The surface this binder covers runs across the helices, strands and connecting loop of a bacterial protein from the nuclear transport factor 2 family. It mixes aromatic and aliphatic side chains with charged groups and exposed backbone.

The target sequence is: MGALSLTSRSHPAGAPPASEAYLAVVELLARYYDALYYGDVARPNRAFHPAATHEMVSGGELLQLDLAAYLPMVATRVSPVQRGDAYGFQLEAIEFAGPETALARWRSSLPGKRFVDFLALLKLDGEWRIAAKVFHYGVLDEVSTPVGGH

We start from this 91-residue minibinder: MSMEEVREEQKKILDRQFKEFIKKLKKAKKEEYKKIYHDQQRLAFRELLKAQVNFGLKTTEEQLEANKILPEEYKKFVKKIKKLYEKFKKK

Computed backbone of the complex, before any changes:
């Protein structure tokens, strides 16, 4: 039962998470980023839950991809490392709602585009995974990288 | 931890990473330079991220402030290792 719970308002365990949870999420996010930076999705990608979705609003419409549609885009585009891009992303904050629920706010860029990702994170069977990626991008110039593979 | 202390800790980490980069390049074959160059960025960046645990950041606002500094110091590091990588590549 994953319903919203009023126990969050009265639950003493709503205190900030221990260093272990923070490190585990950071390591998850680093694995997620490595897949993107190297374009290496041939290895099992344990960063995403199998049911995870990637979504944004494009032209007023929902653009939504499941992993089966998403991962090939990552695998087939010129990877950041092949382009010679510097390694790195900007993690802004991790907010824990409970011991198994968190939201990460993340920024990155590709040529001509700046992205903000909201990554919904769940801990299942002892492992943190990305359950949903909701994102937005701004265009820095008219000749920009296609959004596919982000 | 103050934002000044955060910046100083990041500088210490990056200085160590740069020294390790120099050691690796000196021992490496030319065909290994590109991999070492990218690997050192990954190692440095990930160490910076893990060190955030030690900053004692409790609120979203505190995290946002500390995370504004990481890109500044990291960009300086990347410029330094790029220059050294290019020098080694010419040899």
């Amino acid at each position: 039962m994953g319903a919203l719970s009023l126990t969050s308002r009265s639950h003493p365990a709503g205190a900030p998470p221990a260093s272990e949870a923070y490190l585990a999420v950071v390591e998850l996010l680093a694995r997620y980023y490595d897949a993107l930076y190297y374009g290496d999705v041939a290895r099992p990608n344990r960063a995403f839950h199998p049911a995870a979705t990637h979504e944004m609003v494009s032209g007023g419409e929902l653009l939504q991809l499941d992993l089966a549609a998403y991962l090939p885009m990552v695998a087939t585009r010129v990877s950041p490392v092949q382009r010679g891009d510097a390694y790195g992303f900007q993690l802004e904050a991790i907010e824990f709602a409970g011991p198994e629920t968190a939201l990460a706010r993340w920024r990155s860029s590709l040529p001509g585009k700046r992205f903000v990702d909201f990554l919904a994170l769940l801990k299942l069977d002892g492992e943190w995974r990305i359950a949903a990626k909701v994102f937005h991008y701004g265009v820095l110039d008219e000749v920009s990288t296609p959004v596919g593979g982000h | 931890m103050s934002m000044e202390e955060v910046r100083e800790e990041q500088k210490k980490i990056l200085d160590r990473q740069f020294k390790e980069f120099i050691k690796k390049l000196k021992k490496a074959k030319k065909e290994e330079y590109k991999k070492i160059y990218h690997d050192q960025q990954r190692l440095a960046f990930r160490e910076l991220l893990k060190a955030q645990v030690n900053f004692g950041l409790k609120t979203t606002e505190e995290q946002l402030e500390a995370n504004k500094i990481l890109p500044e110091e990291y960009k300086k590091f990347v410029k330094k290792i790029k220059k050294l990588y290019e020098k080694f590549k010419k040899k």

The binder's second helix lies along the target's Tyr22, Leu23, Val26, Asp34, Tyr37 and Tyr38 and its loop at Tyr87 to Phe89. The third helix meets the target strand around Leu91. Every structure and binding effect here is computed, and none has been measured. Each variant mutates the baseline, the best binder so far, and is compared with it.

## His38Asn + Arg42Met

Binder His38 hydrogen-bonds to target Tyr37 and rests on Val81, while binder Arg42 forms a salt bridge with target Asp34 and lies against Tyr38 and Tyr87. With both replaced, computed binding goes down sharply, and no reliable complex emerges. Methionine cannot form the salt bridge and asparagine has no ring, so either could be responsible.

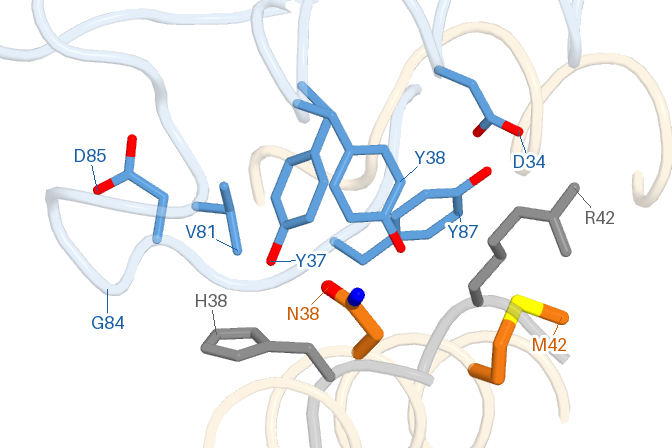
His38Asn + Arg42Met, overlaid on the earlier pose near target Asp34, Tyr37 and Tyr38, with old side chains gray, new ones orange and target residues blue. The close-ups each come from a single predicted structure, whose polar contacts are dashed; the discussion ignores those that don't recur across predictions.

## Phe45Trp

Binder Phe45 sits on the target loop at Tyr87, Gly88 and Phe89. Tryptophan here sends computed binding down. It touches the same residues, but the binder moves, His38 loses target Tyr37 and Val81, and Arg42 loses target Tyr38. The larger ring probably fits only by displacing its helix.

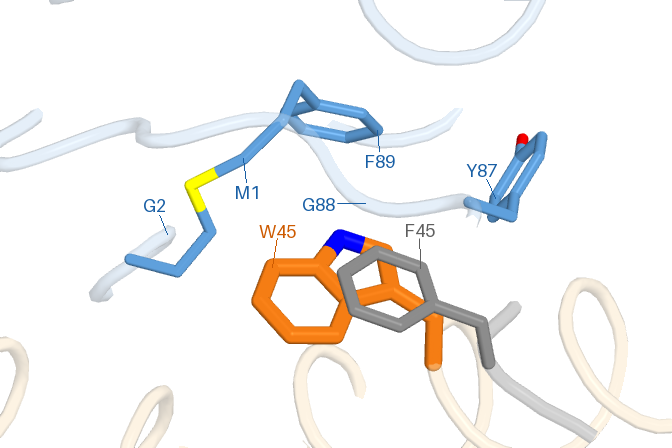
Phe45Trp beside target Tyr87, Gly88 and Phe89.

## Leu49Phe + Asn67Glu

Binder Leu49 fills a hydrophobic patch of target Val26, Phe89 and Leu91, and binder Asn67 hydrogen-bonds to the backbone of target Leu91 and Glu92. Computed binding goes down a long way. Phenylalanine keeps the patch, but glutamate finds no lasting partner and the binder shifts. Repulsion from target Glu92 is plausible, as is crowding by the ring.

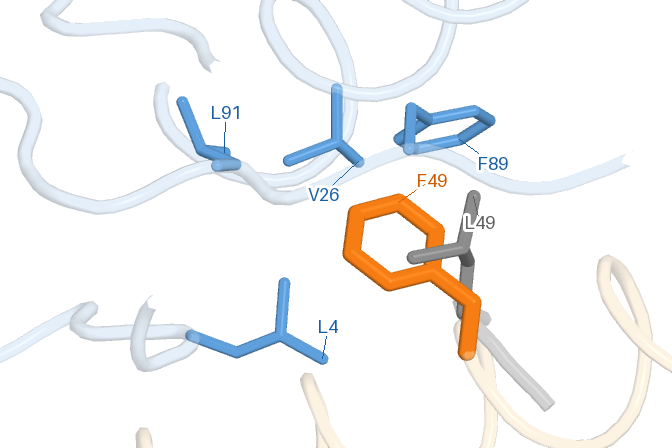
Leu49Phe with target Val26, Phe89 and Leu91.

## Gln41Glu + Gln63Leu

Both binder glutamines hydrogen-bond to target backbone, Gln41 at Tyr87 and Gln63 at Ile94. The pair of mutations takes computed binding far down, leaving the binder's placement uncertain. Neither new side chain can normally donate a hydrogen bond, which may be the trouble.

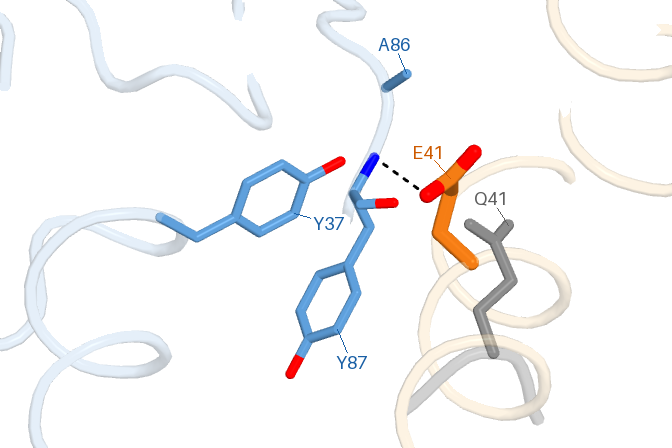
Gln41Glu near target Tyr37, Ala86 and Tyr87.

## Asp39Leu + Arg42Trp

Binder Asp39 only grazes target Tyr38, whereas Arg42 holds the salt bridge to target Asp34. Computed binding goes down steeply, with no trustworthy arrangement to inspect. Trading arginine's charge for a bulky ring is the likelier cause, though the leucine may contribute.

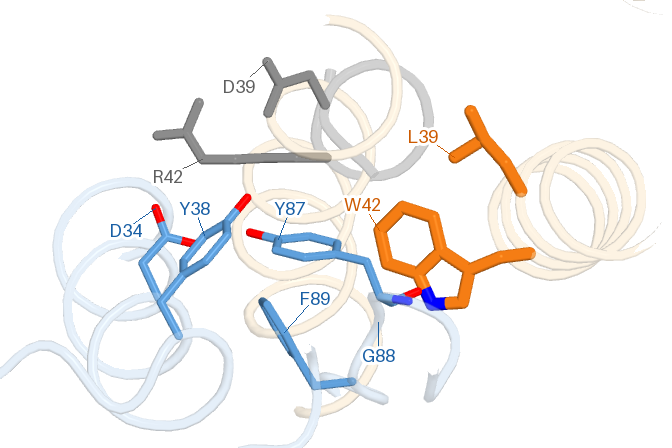
Asp39Leu + Arg42Trp, overlaid on the earlier pose near target Asp34, Tyr38 and Tyr87.

## Gln41Phe + Leu49Ile

Here we change the binder's Gln41, bonded to the backbone of target Tyr87, and Leu49, in the hydrophobic patch. Down goes computed binding, by a wide margin. Phenylalanine leans on target Tyr87 without a hydrogen bond, and isoleucine retains only Val26. The binder slides, breaking the bond from its His38 to target Tyr37. Both a polar anchor and leucine's shape may matter.

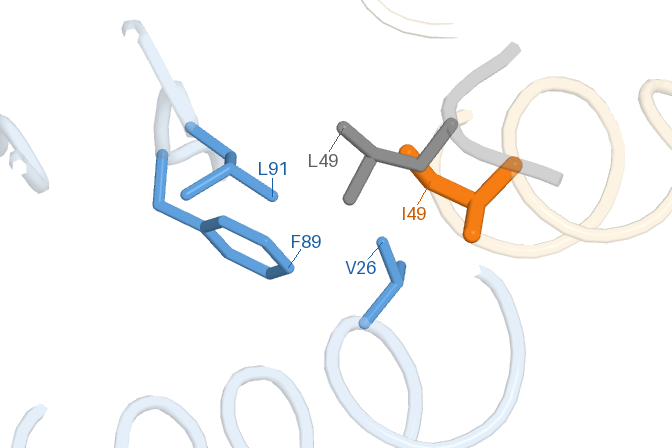
Leu49Ile with target Val26, Phe89 and Leu91.

## Gln41Val

Now binder Gln41, the partner of target Tyr87's backbone, changes alone. Computed binding goes down. Valine still touches Tyr87, but the hydrogen bond is gone, as are binder Tyr74's bond to that backbone and binder His38's contacts with target Tyr37 and Val81. The glutamine appears to steady a network of neighbors.

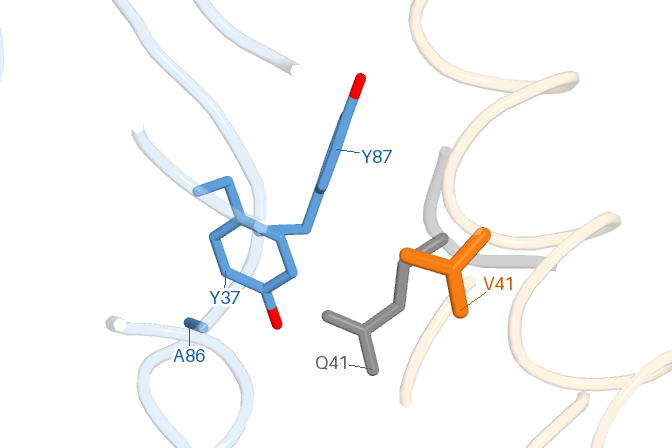
Gln41Val near target Tyr37, Ala86 and Tyr87.

## His38Asn + Thr60Arg

Binder His38 engages target Tyr37 and Val81, and Thr60, in a binder loop, skims target Ala93 and Glu95. The result is a large step down in computed binding, without a dependable model of the complex. Both variants containing Asn38 fare this way, suggesting the histidine matters, although neither isolates it.

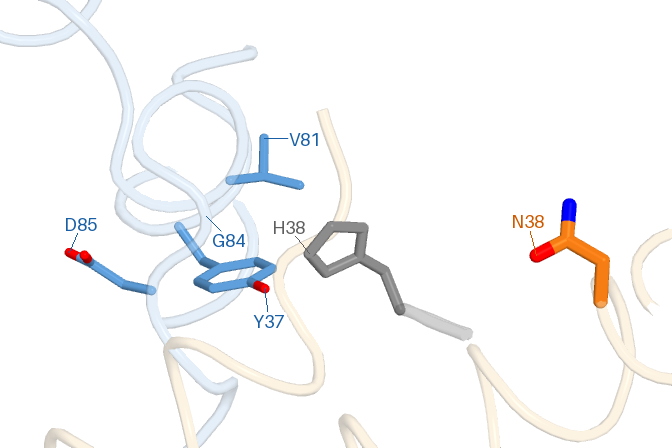
His38Asn, overlaid on the earlier pose near target Tyr37, Val81 and Gly84.

## Arg42Tyr + Gln52His

Binder Arg42 pairs with target Asp34, and binder Gln52 rests against target Tyr22. Computed binding goes down heavily. Tyrosine keeps target Tyr38 and Tyr87 but loses Asp34, while histidine just brushes Leu23. The binder repositions, and its Gln63 and Leu64 gain contacts, which apparently cannot compensate for the missing salt bridge and other losses.

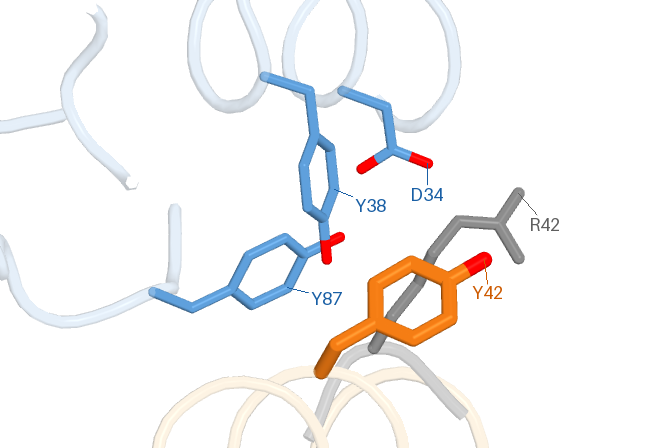
Arg42Tyr with target Asp34, Tyr38 and Tyr87.

## Lys34Arg + Lys58Val

Binder Lys34 has no consistent partner, and Lys58, in a binder loop, scarcely reaches target Pro16. Computed binding goes up, and both mutations enter the baseline. Arginine hydrogen-bonds to the backbone of target Val81 and Gln82, while valine makes no stable contact in this model. Arginine's several donors could explain the gain, but valine's share is unresolved.

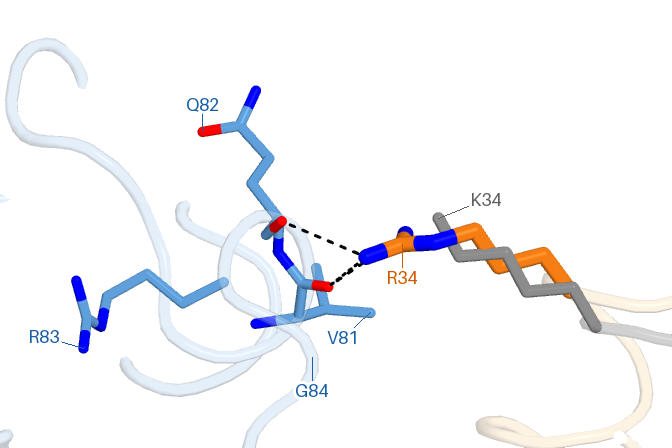
Lys34Arg beside target Val81, Gln82 and Arg83.

## Leu64Pro + Pro71Met

In this baseline, binder Leu64 touches target Glu92, and binder Pro71 has no persistent contact. With these mutations computed binding goes up, so both are kept. Pro64 holds no regular contact, Met71 lightly brushes target Phe89 and Gln90, and binder Thr60 loses a hydrogen bond to target Glu95. The contacts do not explain the gain. Moving a proline toward the start of the third helix might suit the fold.

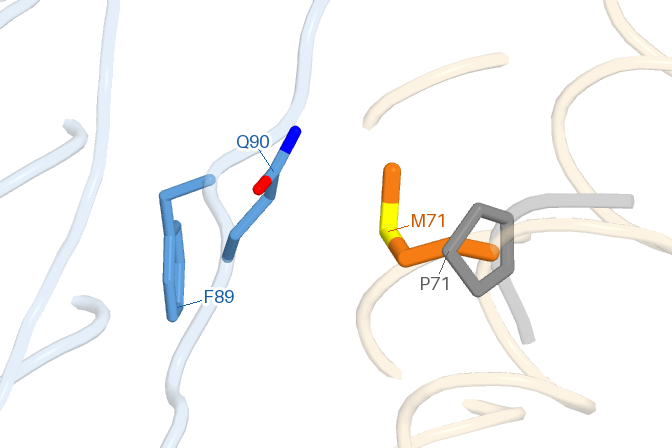
Pro71Met near target Phe89 and Gln90.

## Gln63Arg

By now binder Gln63 only skirts target Glu92 and Ala93. Arginine brings computed binding up and joins the baseline. It hydrogen-bonds to the backbone of target Leu91 and lies along Glu92. Binder Arg46 also gains contact with target Tyr87, and binder Lys50 with Leu23. A long, positive donor seems well matched to this acidic strand.

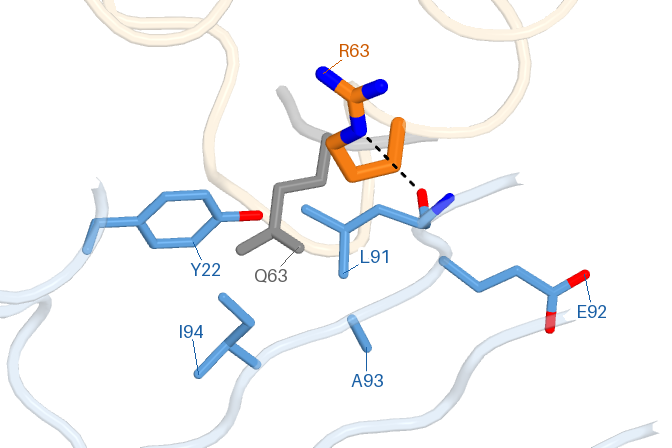
Gln63Arg with target Leu91, Glu92 and Ala93.

## Arg42Gln + Lys50Tyr

Binder Arg42 still bridges to target Asp34, and binder Lys50 lies on target Leu23. Computed binding goes down drastically, and the binder docks differently. Glutamine ends up marginally near target Pro16, while tyrosine meets Leu91 through Ala93 and bonds to Ile94's backbone. Losing the charge may release the original arrangement, or tyrosine may favor another.

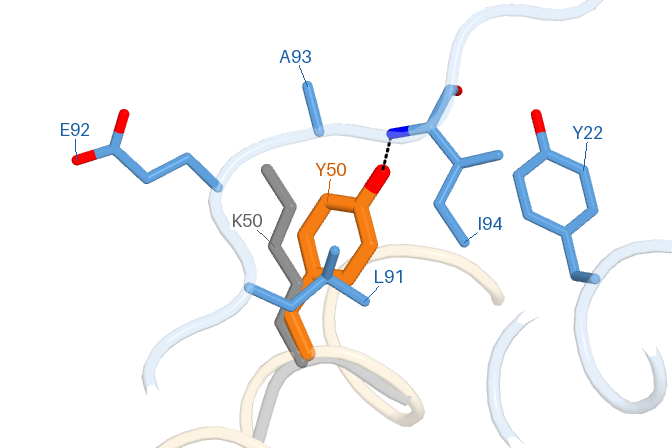
Lys50Tyr near target Leu91 through Ile94, with the old binder overlaid on the new pose.

## Asp39Trp + Asn54Met

Binder Asp39 now hydrogen-bonds to target Tyr38, and binder Asn54 hardly touches target Leu23. Computed binding holds roughly level, and the baseline stays. Tryptophan settles against Tyr38 and methionine against Leu23, which binder Lys50 loses. The new contacts may simply offset the old.

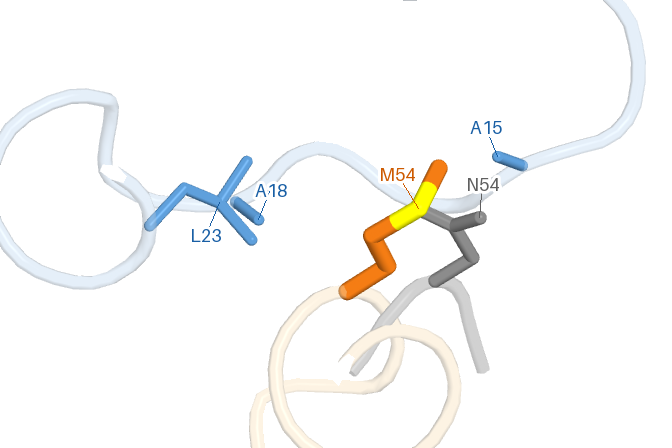
Asn54Met near target Ala15, Ala18 and Leu23.

## Asp39Gln + Gln41Ile

The binder's Asp39 bonds to target Tyr38, and its Gln41 to the backbone of target Tyr87. Changing both drives computed binding far down. Gln39 has no reliable partner, and Ile41 only glances off Tyr87. The binder shifts, picking up some contacts but losing the hydrogen bonds from its Arg34 and His38. Since valine alone at position 41 also hurts, isoleucine is the stronger suspect.

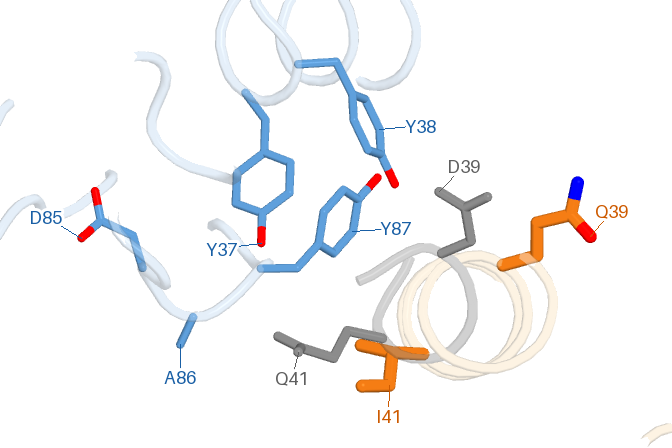
Asp39Gln + Gln41Ile near target Tyr37, Tyr38 and Tyr87.

## What the target asks of a binder

The best design carries Lys34Arg + Lys58Val + Gln63Arg + Leu64Pro + Pro71Met. Its computed binding is far above the start's, and its interface is confidently predicted.

The final sequence is: MSMEEVREEQKKILDRQFKEFIKKLKKAKKEEYRKIYHDQQRLAFRELLKAQVNFGLVTTEERPEANKILMEEYKKFVKKIKKLYEKFKKK

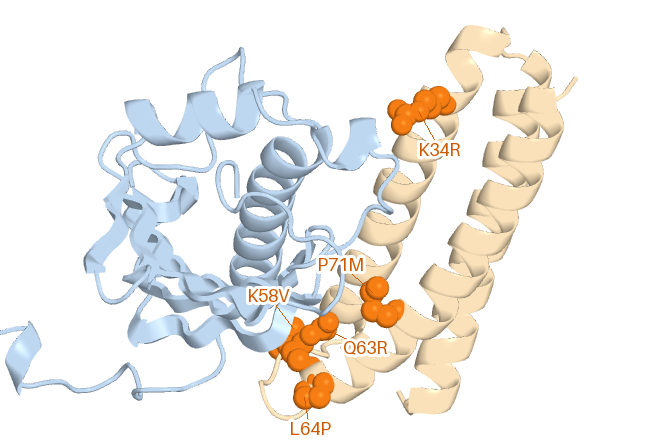
The final complex, with the target pale blue, the binder pale orange and side chains that differ from the start as orange spheres.

The predictions favor a polar cluster on the binder's second helix: Arg42 for target Asp34, His38 for target Tyr37, and Gln41 for the backbone of target Tyr87. Next to it, they favor moderately sized hydrophobic side chains, with Phe45 on the target loop and Leu49 against target Val26 and Phe89. At the edges, they favor hydrogen-bond donors that reach target backbone: Arg34 for Val81 and Gln82, and Arg63 and Asn67 for Leu91.

They argue against enlarging binder Phe45 to tryptophan or making position 41 hydrophobic. They also disfavor removing Arg42 or His38 and placing glutamate at binder position 41 or 67, although that evidence comes from paired mutations. Added bulk at binder positions 39 and 54, tried together, is tolerated but brings no predicted gain.